# Shaping a nanobody against ribosomal protein bL17

This site on bL17, a protein of the large ribosomal subunit of Prochlorococcus marinus, mixes charged side chains, mostly positive, with nonpolar patches and exposed backbone. A binder has to cover the nonpolar surface while finding partners for the polar groups that it shields from water.

Target sequence: MRHQLRIPLLSKPADQRKALLRGLTTQLIREGRVTTTKARAKALRNEAERMISLAKDGSLASRRRAIGYIYDKKLVHSLFEKAKERYGDREGGYTRIVRTVSRKGDNAQMAIIELV

Starting nanobody (VHH): ELQLVESGGGLVQAGGSLTVSCAASGDIFSRYNMGWSRQAPGKERELVAEISSSGSTTYADTVKGRFTISRDNAKNTLYLQMNSLKPEDTAMYYCAAYRRPRYGLGRTHWGQGTQVTVSG

Structure prediction before any mutation:
Amino acid sequence: MRHQLRIPLLSKPADQRKALLRGLTTQLIREGRVTTTKARAKALRNEAERMISLAKDGSLASRRRAIGYIYDKKLVHSLFEKAKERYGDREGGYTRIVRTVSRKGDNAQMAIIELV
Amino acid sequence: ELQLVESGGGLVQAGGSLTVSCAASGDIFSRYNMGWSRQAPGKERELVAEISSSGSTTYADTVKGRFTISRDNAKNTLYLQMNSLKPEDTAMYYCAAYRRPRYGLGRTHWGQGTQVTVSG
């Protein structure tokens, strides 16, 4: 039984939220930049930095976990090849969130999340 | 790899004007979308203005009518002309560049920033 049933996620099922975050994380790693709501950008930051930390570790176990999360195996390969070069002298801080113009339809607080 | 260096920051009185610049090197500048963001102490970094590789511009509401973003592809330079400056415009101003990656694994390039301080 998943413990996510104790989280008040009344507006969206937990599986749909997880699938959305996986897709956005894959897009962020691929494109380096995603515009989304501020709340999603914060969640996306956690997932993207976890993927980069796995790539810096570089073990077989880390690679298998990343392949199980990111939908694009070639992208995982590229990330694992480049992570130490790009991020080796950082501990965290692999992403940046920048506030941007609110969405006009519902005034949602929007943000751009980017790979550094 | 693209490298970005901002310059032109400084101290200016409220109501004054200042232009900050961002010199780019190490890749084909004209292929990049470019932008300016700013961050004041204790605040979130916020987008100020963007200009696409094709020249389309977007501005934050707080700077519309006062700030103008422009680019000179022949000089590999991005500009931000800031007019009617207010104390709340005081911040470190950062240049950023991004493009669609050819082979995946995207990235946004950032400069180290130039300080703009508006007194009065």

All structures and outcomes here come from computational prediction and may differ from what an experiment would show. Numbering is sequential along each chain, with no antibody scheme applied.

At the start, the binder's framework residues 44 to 47 lie along the target around R99, and binder W110 rests on target R96, V98 and E114. The binder's third hypervariable loop, CDR3, reaches the target helices around I29 and L79. Each step modifies the best design so far and is compared with it.

## Step 1: R to E at position 102, L to F at position 105, T to V at position 108

In CDR3, R102 has no lasting contact, and L105 lies against target S78, L79, K82 and R86. Binder T108 touches target E114 and pairs its backbone with that of L115.

The modelled interaction gets stronger, and all three swaps are carried forward. F105 reaches target I29, Y87 and L115, V108 adds contact with target R33, and E102 stays free. Fuller nonpolar packing is a likely reason, although no swap can be credited alone.

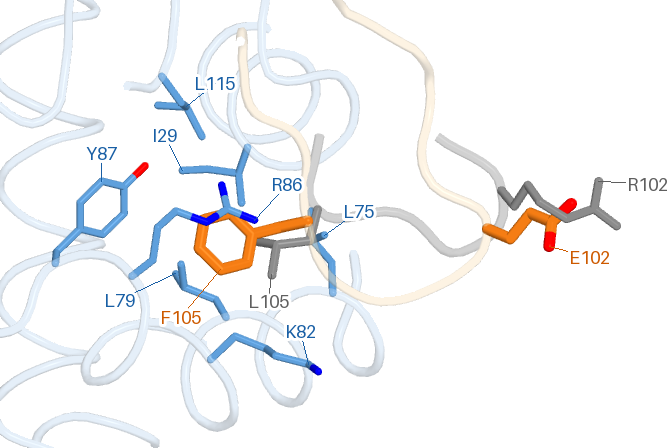
L to F at position 105 and R to E at position 102 with target I29, L79 and Y87, showing old side chains in gray, new ones in orange and the target in blue. Here and below, any dashes link polar atoms that lie close in one sampled model; the text counts only contacts that most of the models share.

## Step 2: E to W at position 50, F to E at position 105

E50, in CDR2, forms a salt bridge with target R33. F105 occupies the pocket lined by target I29, L79, Y87 and L115.

The predicted effect is strongly negative, and the swaps are dropped. The binder can no longer be placed reliably. Losing a salt bridge and bringing a charge to a nonpolar pocket could each be costly.

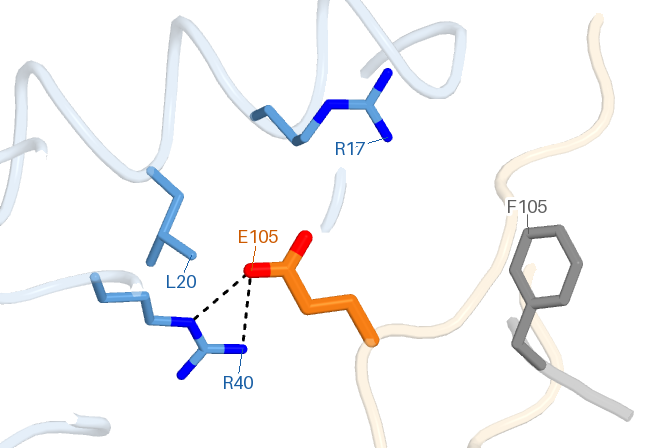
F to E at position 105 with target R17, L20 and R40, the earlier binder superimposed on the new pose.

## Step 3: R to F at position 107, V to T at position 108

Binder R107 touches target V116 and the similarly charged R86, while V108 sits against target R33 and E114.

The modelled interaction weakens, so neither swap stays. F107 contacts target R86 and L115. T108 lacks valine's contact with target R33, and binder Y98 loses its hydrogen bond to that arginine. Poorer packing around R33 may contribute, but the swaps are not separated here.

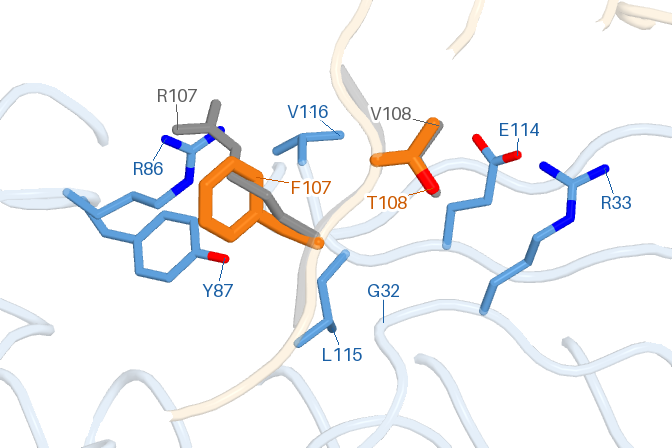
R to F at position 107 and V to T at position 108, with target R33, R86, E114 and L115.

## Step 4: G to N at position 104, F to W at position 105, V to N at position 108

Binder G104 grazes target L75 and S78, F105 fills its pocket, and V108 covers target R33 and E114.

Together these swaps have a large negative predicted effect and are discarded. No dependable arrangement of the complex emerges. Crowding near the pocket and added polarity at position 108 are both plausible causes.

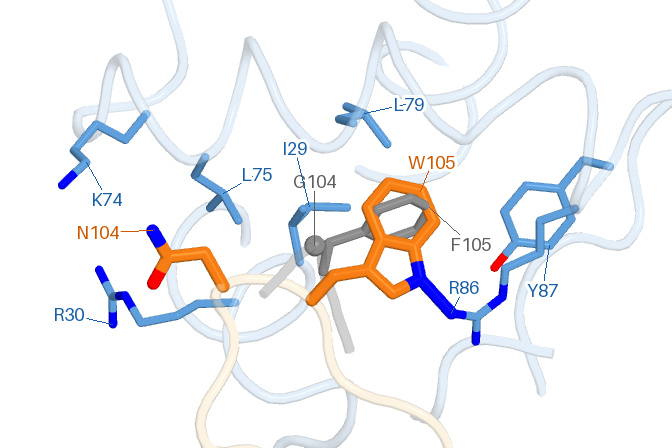
F to W at position 105 and G to N at position 104, with target I29, L75, L79 and Y87.

## Step 5: M to V at position 34, Y to D at position 103

Neither M34 in CDR1 nor Y103 in CDR3 holds a steady contact with the target.

The modelled interaction becomes slightly stronger, making this the best design so far. V34 makes no lasting contact either, while D103 brushes target S78 and K82. Binder F105 gains a backbone hydrogen bond with target I29, and binder R100 loses its contacts with target R30 and E31. An acid near a lysine may help, though either swap could be responsible.

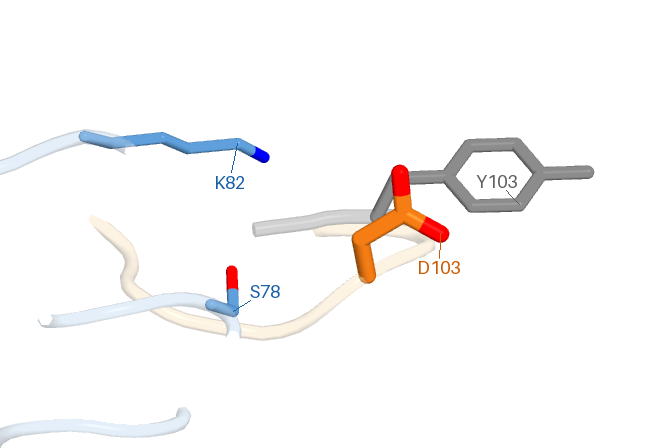
Y to D at position 103 beside target S78 and K82.

## Step 6: G to M at position 104

Binder G104, which has no side chain, only skims target R30, L75 and K82.

The predicted effect is negative, and glycine stays. M104 lies against target K74 and L75, but its neighbour F105 loses the backbone bond to target I29 and contact with A83. The added side chain seems to gain surface at the expense of how the loop sits.

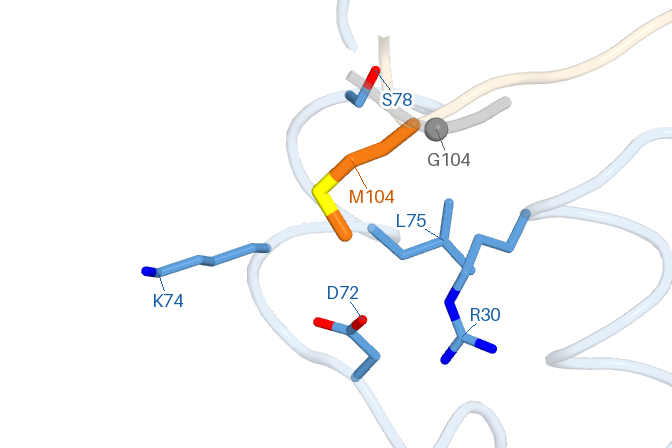
G to M at position 104 near target R30, K74 and L75.

## Step 7: R to W at position 107

Binder R107 rests on target R86 and V116, holding two positive charges close together.

The modelled interaction is essentially unchanged, and arginine is retained. W107 keeps those contacts and adds target L115, while binder E1 forms a salt bridge with R86. However, binder F105 loses backbone hydrogen bonds to target I29 and R86, so gains and losses may cancel.

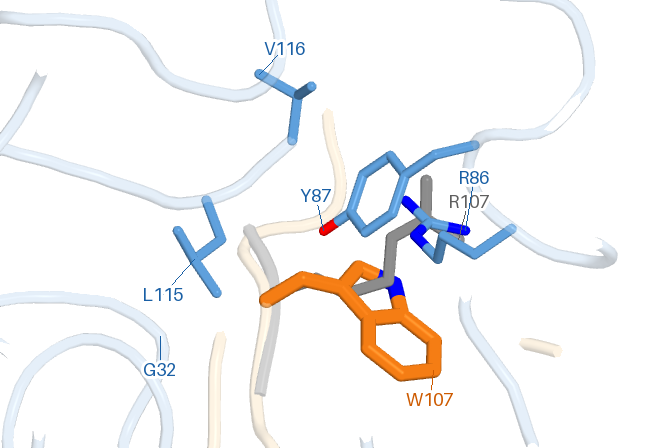
R to W at position 107 with target R86, L115 and V116.

## Step 8: G to Q at position 104, G to W at position 106, R to D at position 107

Binder G104 makes only glancing contact, whereas the backbone of G106 hydrogen bonds to target I29, R30 and R86. R107 lies on target R86 and V116.

A much weaker modelled interaction results, and nothing is kept. The binder's placement is too uncertain to read contacts from. Replacing both glycines may prevent the loop from taking the shape that its backbone bonds require.

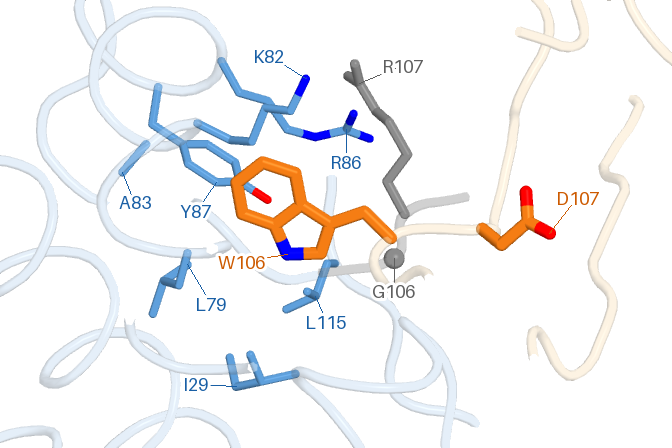
G to W at position 106 and R to D at position 107, with target I29, K82, R86 and Y87.

## Step 9: V to N at position 108

Binder V108 presses against target R33 and E114, its backbone bonded to that of L115.

This single swap has a strongly negative predicted effect and is rejected. N108 hydrogen bonds to the backbone of target G32 and L115 but leaves R33, which also loses its bond to binder Y98. The new bonds probably fail to repay the lost packing and the cost of stripping water from an amide.

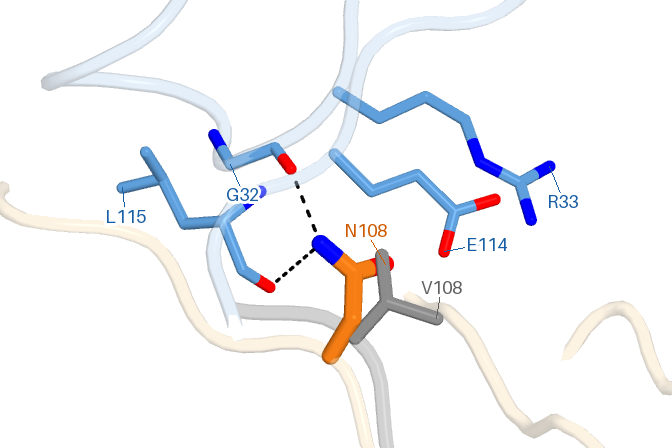
V to N at position 108 among target G32, R33, E114 and L115.

## Step 10: R to V at position 100

In the best design so far, R100 of CDR3 has no stable partner on the target.

The predicted effect is slightly positive, and the swap is carried forward. V100 settles against target E31. The benefit may come from this small contact, or from removing a positive charge near target R30.

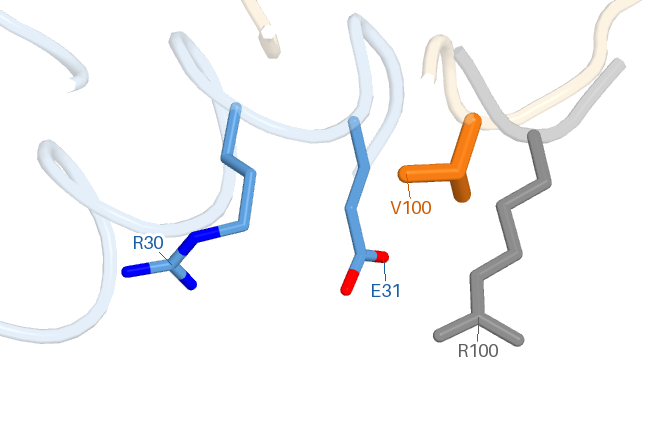
R to V at position 100 beside target R30 and E31.

## Step 11: V to I at position 108

Binder V108 contacts target R33, E114 and the L115 backbone. Isoleucine is similarly branched and nonpolar, with one more carbon.

The modelled interaction gets much weaker, so valine remains. I108 touches the same residues and keeps the backbone bond, which leaves the result unexplained by contacts. A tight limit on size is one possibility.

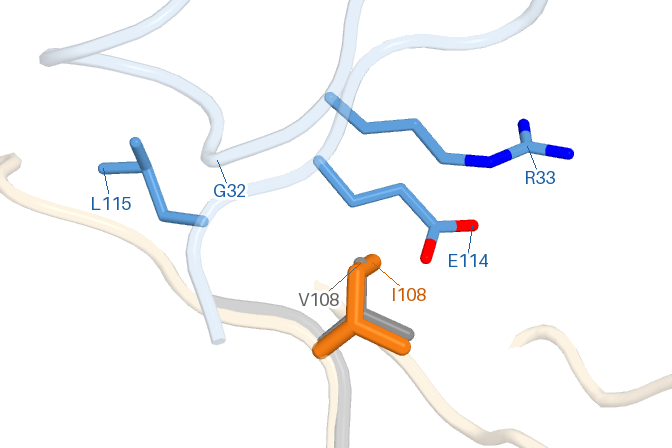
V to I at position 108 with target R33, E114 and L115.

## Step 12: D to H at position 103, R to W at position 107

Binder D103 now has a backbone hydrogen bond to target S78, and R107 touches target R86 and V116.

The pair is set aside because its predicted effect is negative. H103 makes no steady contact, W107 adds target L115, and binder F105 loses its backbone bonds with target I29 and R30. The salt bridge from binder E44 to target R99 also goes. Since W107 alone is neutral in step 7, suspicion falls on H103, although the background differs slightly.

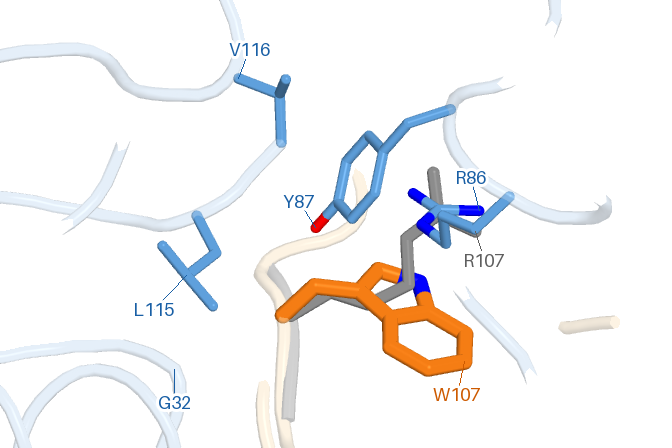
R to W at position 107 with target R86, Y87, L115 and V116.

## Step 13: Y to H at position 98, F to I at position 105

Y98 of CDR3 lies against target R33 and hydrogen bonds to it. Binder F105 contacts target L79, K82, A83, R86, Y87 and L115.

The predicted effect is about neutral, and the best design so far stands. H98 still touches R33 and bonds to the backbone of target E31. I105 contacts target I29, S78, L79 and R86. Each replacement may preserve enough of the old role, or their effects may offset each other.

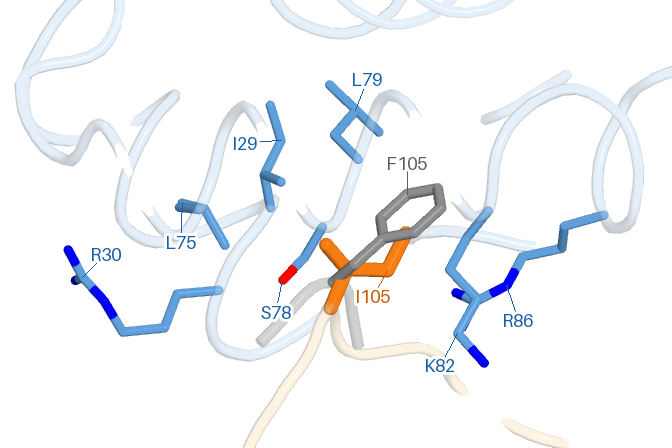
F to I at position 105 with target I29, S78, L79 and R86.

## Step 14: V to H at position 100, F to W at position 105, V to K at position 108

Binder V100 touches target E31, F105 sits in the pocket, and V108 holds the loop against the backbone of target L115.

The modelled interaction weakens greatly, and the swaps are discarded. The binder docks differently: H100 has no steady partner, and K108 leaves L115 and forms a salt bridge with target D89. W105 still occupies the pocket. A long, charged residue probably fits valine's place poorly, though the other swaps may share the blame.

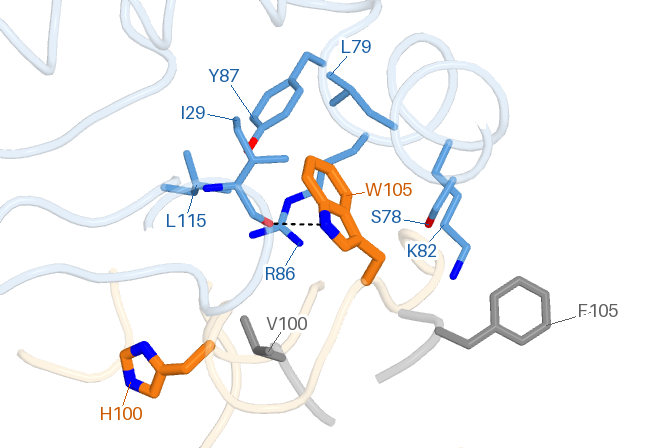
F to W at position 105 and V to H at position 100 with target I29, L79 and Y87, the earlier binder superimposed on the new pose.

## Step 15: P to E at position 101

P101 in CDR3 makes only faint contact with target R30.

Here the predicted effect is large and negative, so proline stays. E101 finds no lasting partner. Binder V100 loses target E31, and binder W110 gains target V116 but loses V98 and its hydrogen bond to E114. Such scattered changes suggest that proline's rigid ring helps shape the loop.

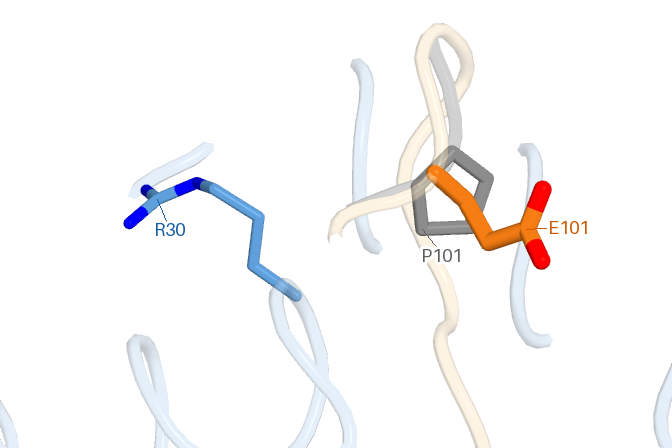
P to E at position 101 near target R30.

## Step 16: F to E at position 105, V to H at position 108

Binder F105 nestles among target L79, Y87 and L115, while V108 meets target R33 and E114.

The modelled interaction is far weaker, and both swaps are dropped. The complex has no trustworthy geometry. A charge in the pocket and a bulky polar ring at position 108 could each explain this.

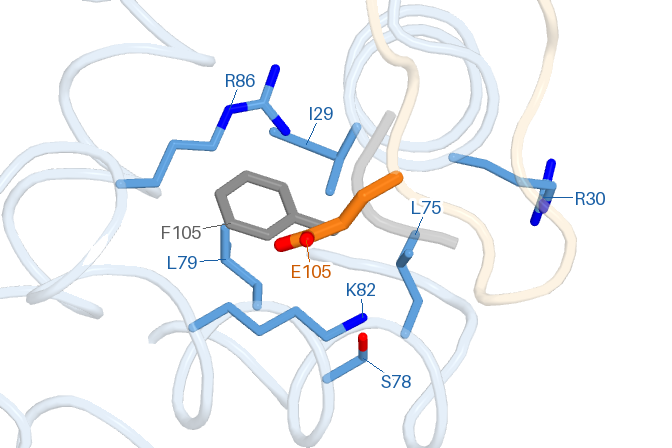
F to E at position 105 with target I29, L79, K82 and R86.

## Step 17: Y to M at position 59, V to H at position 100, G to E at position 106

Y59 in CDR2 grazes target V101, and binder V100 touches target E31. The G106 backbone bonds to target I29, R30 and R86.

Little changes in the strength of the modelled interaction, and the swaps are not adopted. M59 still grazes V101, and H100 loses E31. E106 keeps the backbone bond to R30 and touches E31, while binder P101 closes onto both. These new contacts may compensate for those lost.

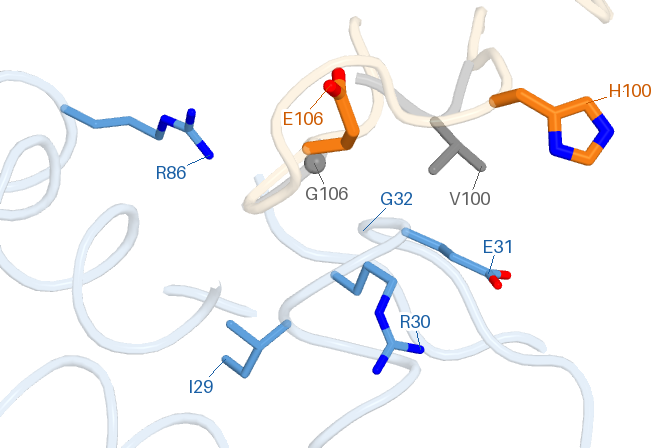
G to E at position 106 and V to H at position 100, with target I29, R30, E31 and R86.

## The resulting design

The overall best is the design from step 10, whose modelled interaction is far stronger than at the start and whose interface is predicted with confidence. Its new residues are V34, V100, E102, D103, F105 and V108.

Final sequence: ELQLVESGGGLVQAGGSLTVSCAASGDIFSRYNVGWSRQAPGKERELVAEISSSGSTTYADTVKGRFTISRDNAKNTLYLQMNSLKPEDTAMYYCAAYRVPEDGFGRVHWGQGTQVTVSG

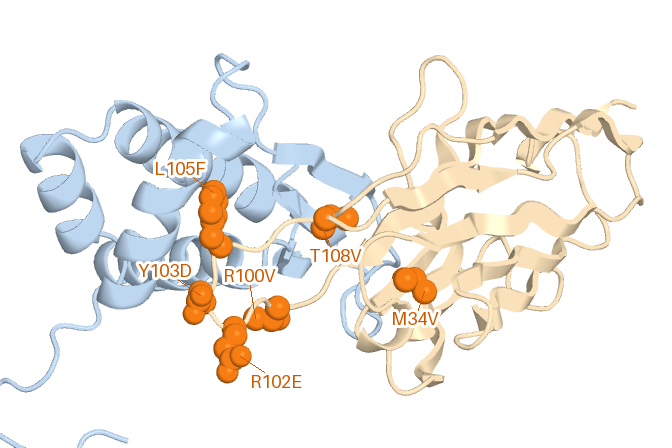
The whole final complex, with the target in pale blue, the binder in pale orange and side chains that differ from the start as orange spheres.

## What this target wants from a binder

The predictions favor a CDR3 whose backbone bonds to target I29, R30 and L115 through binder positions 105, 106 and 108. At 108 they favor small, nonpolar valine, since asparagine and even isoleucine are very costly alone. At 105 they favor a nonpolar side chain such as phenylalanine, with isoleucine tolerated alongside H98. Glutamate and tryptophan there appear only in much poorer designs, always with other swaps.

Around these anchors, the predictions favor keeping proline at binder position 101 and glycine at 104, although both hardly touch the target. Valine at 100 and perhaps aspartate at 103 help modestly. Position 107 accepts arginine or tryptophan, and 106 accepts glutamate in one combination.

The rest of the modelled interface rests on binder E44, E46 and E50 pairing with the target's positive K38, R99 and R33, and on packing by binder R45, L47, Y98 and W110, though none of these is varied alone. Overall, the predictions argue against putting charge or extra bulk at the nonpolar anchors, and against gaining side-chain contacts at the cost of the loop's backbone bonds.